Client: My target is a JAB domain-containing protein from Moraxellaceae, possibly just one domain of it, and my binder is a nanobody.

Target: MIKHIFTFDNLSPIKNILIEDIVIKYMRQYQQIEKGLPEACGILMGEKRGINQEYLILKHISMPQHSDIRQPYYYHRQTKGHQEILNHYHKLTNGTIQYMGEWHTHPQKIAKPSLTDYIAWLQTCKYFSNVVLIFYIVGNEQDWIGIQMNERIFEPIEYELES

Starting nanobody: QVQLVESGGGLVQAGGSLRLSCAASGITFSNYNMGWYRQAPGKERELVAGIASGSDLAYYADSVKGRFTISRDNAKNTVYLQMNSLKPEDTAVYYCAAQDTYDPSLEYWGQGTQVTVSS

Where do they meet?

Consultant: Mainly along the target's helical stretch from L115 to Q123, with K112, E151 and R152 nearby. Nanobody numbering is sequential along the chain. Every structure and outcome here is a computed prediction, with no binding measurements behind it.

Client: What does the nanobody's G50->Y/A52->G do in the first round?

Consultant: It ranks far lower than the start. Both CDR2 residues originally graze the target's I119, and G50 also brushes L115. The variant has no reliable docked arrangement, perhaps because tyrosine overfills that space.

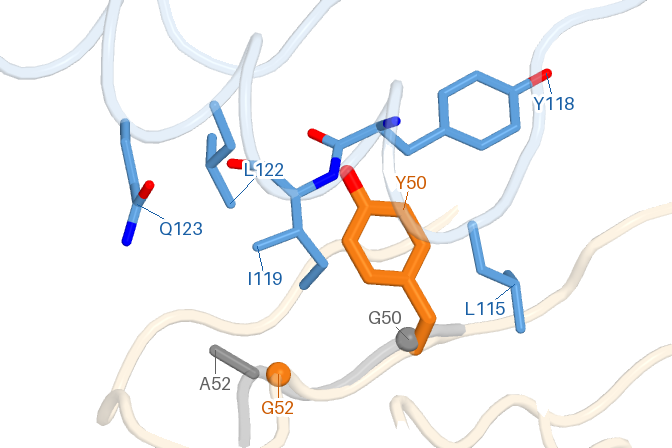
G50->Y/A52->G near the target's L115, Y118 and I119, with old side chains gray, new ones orange and target residues blue. Dashes in these pictures mark polar contacts in a single prediction; a bond that most other predictions lack is treated as absent in the text.

Client: And I51->F/A52->F?

Consultant: Predicted affinity decreases sharply, and no credible complex emerges. Both original residues lie lightly against the target's I119, so two added rings may crowd the helix.

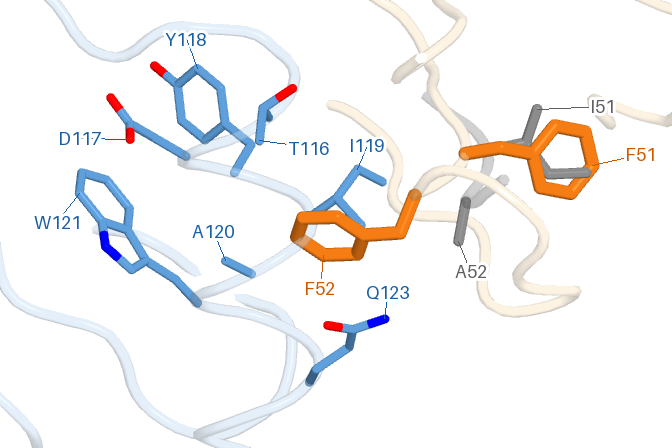
I51->F/A52->F overlaid on the earlier pose, near the target's I119 and Q123.

Client: What about D103->N/P104->R in CDR3?

Consultant: It outperforms the start in silico and becomes the running best. Neither old residue holds a steady contact. R104 now forms salt bridges with the target's E39 and D117, lies against Y73 and hydrogen-bonds to it backbone to backbone. N103 just brushes Y73. Adding a positive charge and removing a negative one plausibly suits this acidic patch.

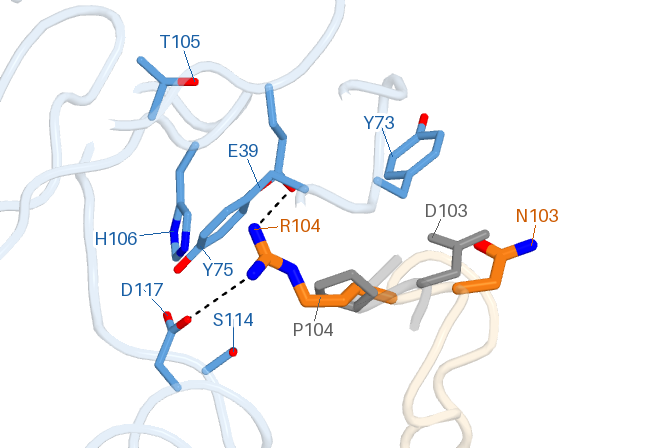
D103->N/P104->R with the target's E39, Y73 and D117.

Client: From there, Y102->R/N103->Q?

Consultant: That scores below the running best. Y102 rests on the target's Y74, which arginine only skims here. Q103 settles against Y73, while the nanobody's R104 shifts toward Y74 and Y75 and loses its E39 salt bridge, a possible cause of the decline.

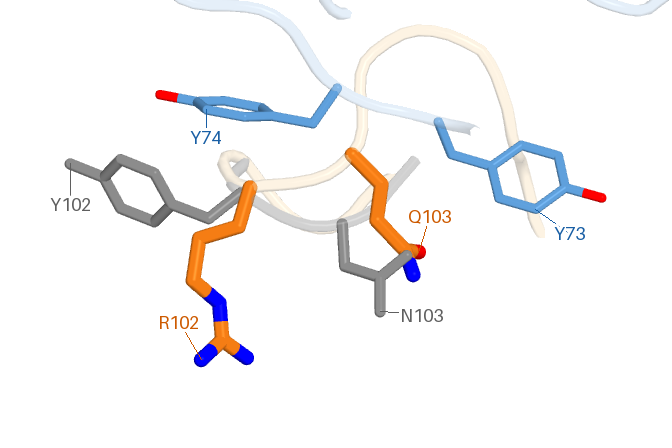
Y102->R/N103->Q beside the target's Y73 and Y74.

Client: How does A97->W/T101->Y fare?

Consultant: It is predicted to weaken binding greatly. W97 presses on the target's L115 more than alanine does, but Y101 loses threonine's light contact with Y74 and T116. The nanobody's D62 also loses its salt bridge to R152, and L57 leaves L122, suggesting the bulk disturbs the wider fit.

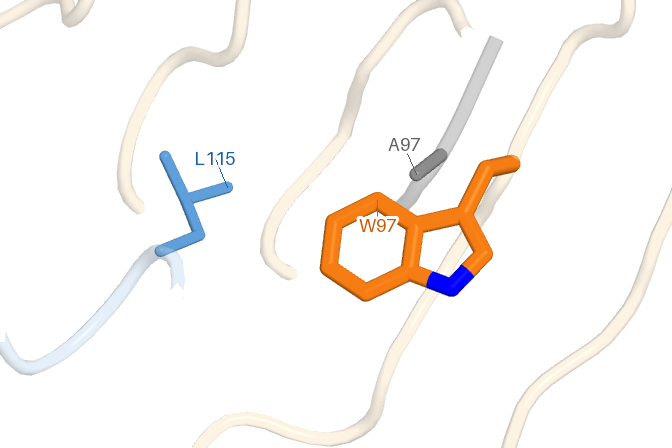
A97->W beside the target's L115.

Client: G50->P/S105->Q?

Consultant: The pair ranks lower. Proline adds contact with the target's I119, and Q105 lies on Y73 as serine does. However, the nanobody's L47 leaves L115, K65 loses its hydrogen bond to the E151 backbone, and R104 slips off Y73. Those losses may outweigh the gain.

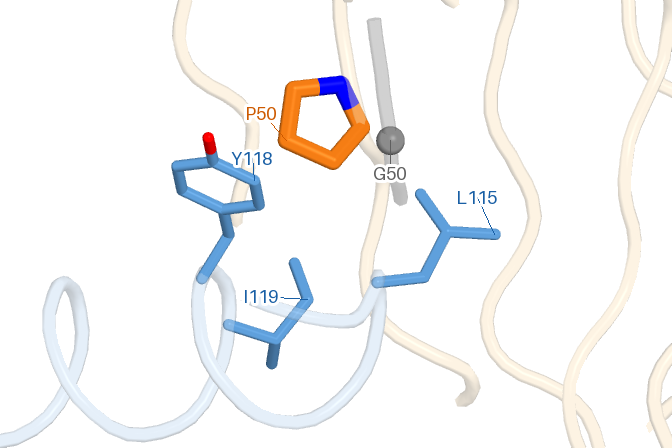
G50->P near the target's L115, Y118 and I119.

Client: What happens with G50->S/N103->R?

Consultant: It underperforms badly in silico. S50 gains contact with the target's L115 and I119 and hydrogen-bonds to the L115 backbone, while R103 still only grazes Y73. The nanobody's N33 comes off L115 and R104 off Y73. The contacts don't readily explain so large a drop.

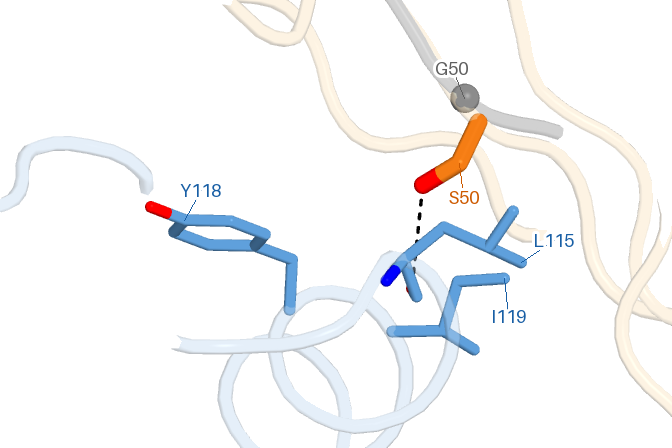
G50->S near the target's L115, Y118 and I119.

Client: And N33->D/G35->Y in CDR1?

Consultant: This scores far below the running best, with no dependable pose. Before the changes, N33 hydrogen-bonds to the target's T116 and rests on L115 and I119, and G35 just reaches L115. A charge beside those hydrophobic residues could be costly, as could a ring replacing glycine.

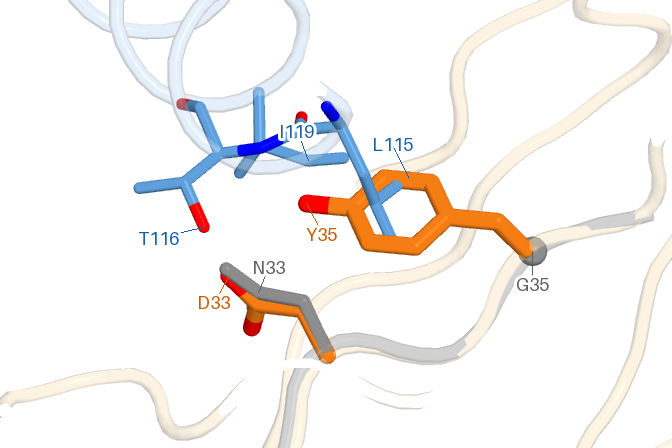
N33->D/G35->Y overlaid on the earlier pose, near the target's L115, T116 and I119.

Client: What about G50->V/Y102->R?

Consultant: Predicted affinity increases, making this the running best. Where glycine hardly touches, valine nestles against the target's L115, Y118 and I119, a natural fit for a compact hydrophobic side chain. R102 keeps tyrosine's contact with Y74 and adds a hydrogen bond. The nanobody's Y37 takes up contact with L115 as N33 and L47 release it. Y102->R also appears in an earlier, lower-ranking pair, so its partner seems to matter, but neither change is tested alone.

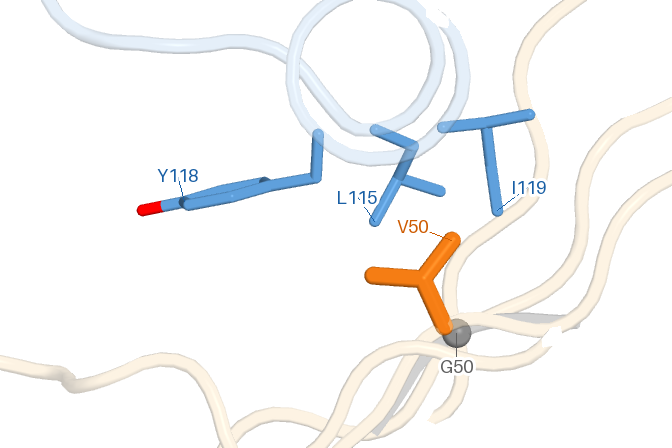
G50->V with the target's L115, Y118 and I119.

Client: On that design, G35->D/Y59->D?

Consultant: It ranks much lower, and the model cannot place it with confidence. The changes remove the Y59 ring from the target's Y118 and I153 and put a charge near L115. Both probably suit these hydrophobic surfaces poorly.

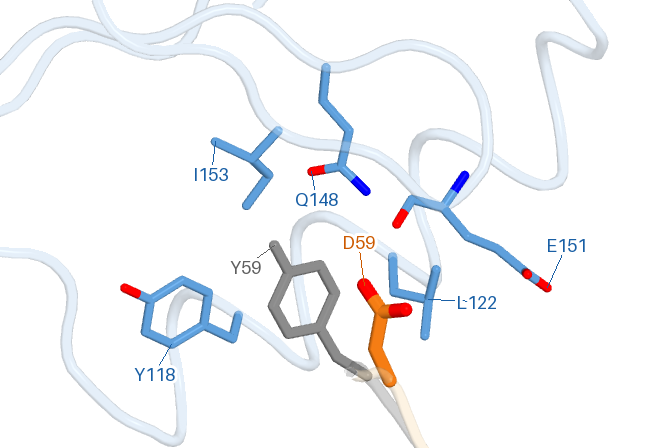
Y59->D overlaid on the earlier pose, near the target's Y118 and I153.

Client: L57->W/S105->A?

Consultant: That underperforms the running best in silico. Tryptophan keeps leucine's contacts with the target's L122 and Q123 and adds K126, while alanine stays on Y73. The contacts leave the decline unexplained.

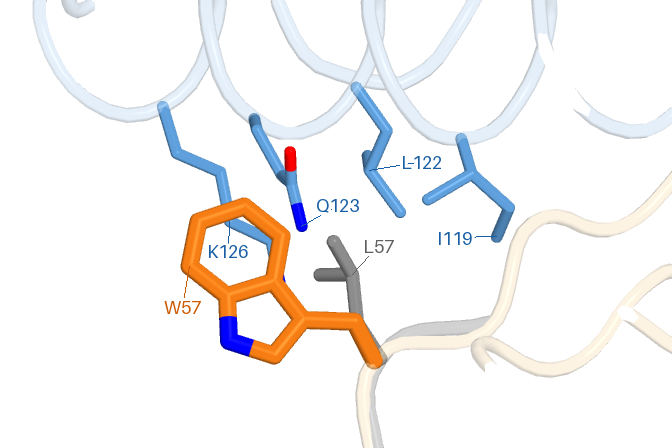
L57->W near the target's L122, Q123 and K126.

Client: How about N33->W/R102->M?

Consultant: Predicted affinity decreases steeply, and no trustworthy pose remains. The changes replace two hydrogen-bonding residues, N33 at the target's T116 and R102 at Y74. Losing those bonds may hurt, and tryptophan may be too large beside the helix.

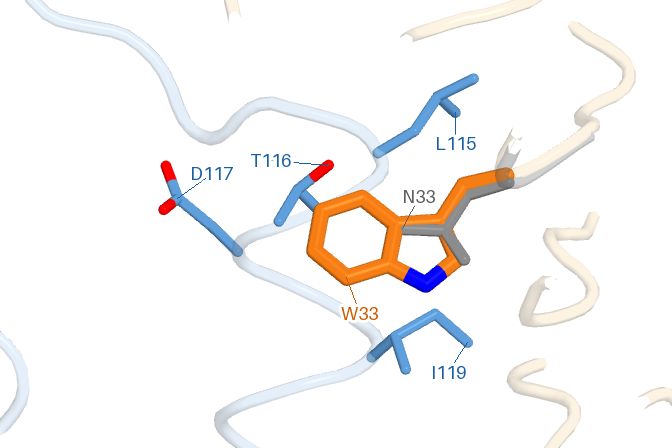
N33->W overlaid on the earlier pose, near the target's L115, T116 and I119.

Client: And G54->K/Q99->E?

Consultant: It scores above the running best and takes its place. Position 54 has no steady target contact before or after. Like glutamine, E99 hydrogen-bonds to the target's S114 and T116 and rests on L115, though it loses a bond to the L115 backbone. A negative charge often suits the start of a helix, which may help here, but the contacts alone don't explain the gain.

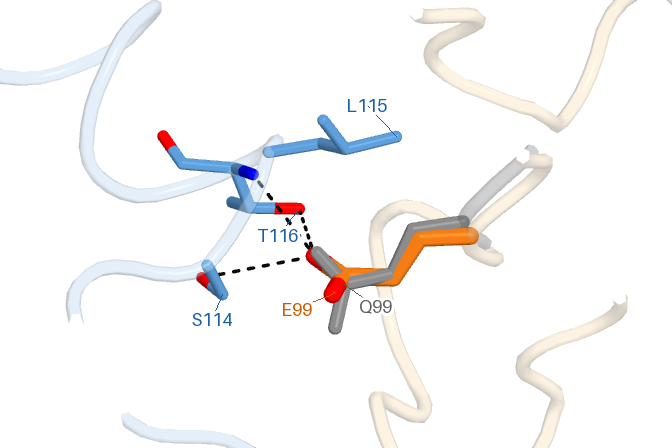
Q99->E with the target's S114, L115 and T116.

Client: What does G35->F/T101->Y do?

Consultant: It ranks far lower, without a convincing complex. G35 lightly touches the target's L115, and T101 skims Y74 and T116. Every replacement tried for G35 accompanies a lost pose, which suggests little room there, although each comes with a second change.

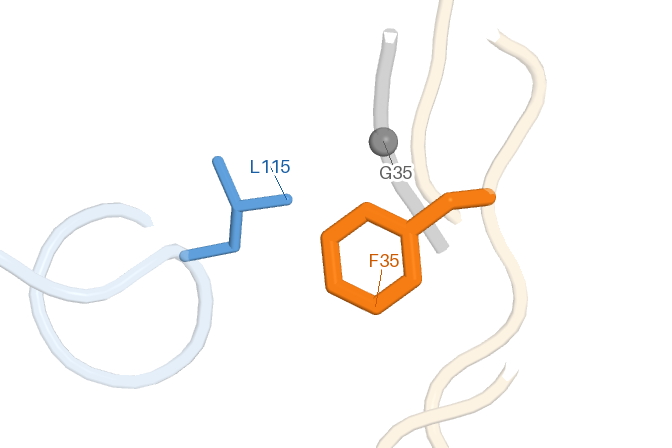
G35->F beside the target's L115.

Client: T101->I/N103->F?

Consultant: It is predicted to weaken binding. I101 only grazes the target's T116, losing Y74. F103 leans on Y73 more than asparagine does, and gains a backbone hydrogen bond to T116. But the nanobody's R102 leaves Y74, S105 leaves Y73, and R104 loses its E39 salt bridge. As in the round with Q103, a larger residue here may displace its neighbours.

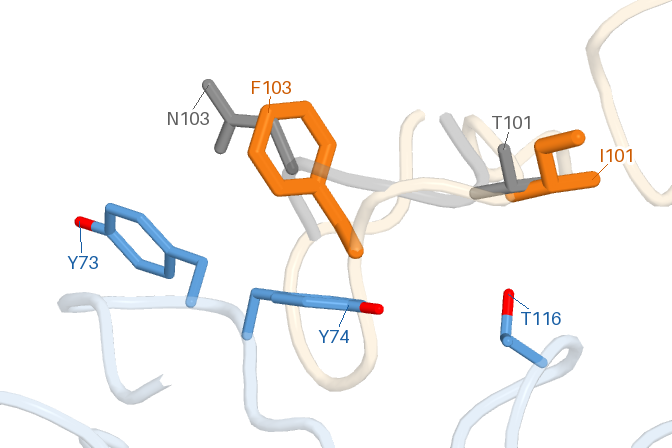
T101->I/N103->F near the target's Y73, Y74 and T116.

Client: Which design comes out best overall?

Consultant: The one carrying G50->V/G54->K/Q99->E/Y102->R/D103->N/P104->R. It ranks far higher than the start, with a confidently predicted interface.

Final nanobody: QVQLVESGGGLVQAGGSLRLSCAASGITFSNYNMGWYRQAPGKERELVAVIASKSDLAYYADSVKGRFTISRDNAKNTVYLQMNSLKPEDTAVYYCAAEDTRNRSLEYWGQGTQVTVSS

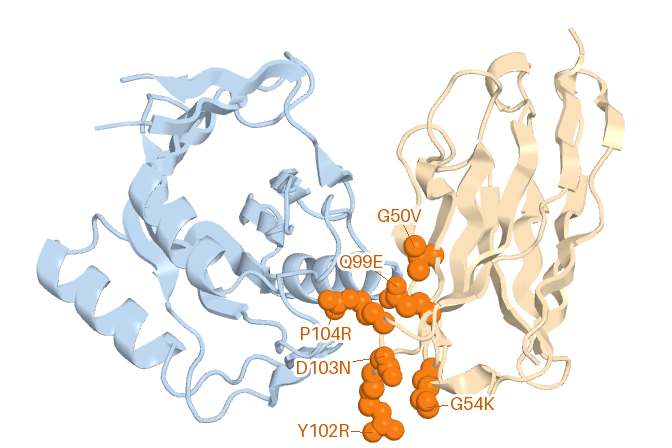
The final complex, with the target pale blue, the nanobody pale orange and side chains that differ from the start as orange spheres.

Client: So what does this target want from a binder?

Consultant: The predictions favor hydrophobic cover for the target's L115, Y118, I119 and L122, supplied by the nanobody's compact V50 and A52 together with Y37, L47, L57 and Y59. The target's S114 and T116 suit hydrogen-bonding partners, here E99 for both and N33 for T116.

They also favor complementary charges, with the nanobody's R104 at E39, E44 at K112 and D62 at R152. The nanobody's R102 and S105 lie against the target's Y74 and Y73.

Because all changes come in pairs, individual blame is uncertain. Still, the predictions favor keeping N33, G35 and Y59, and avoiding aromatic bulk at nanobody positions 50, 52, 97 and 101, acids against the hydrophobic face, and larger residues at 103.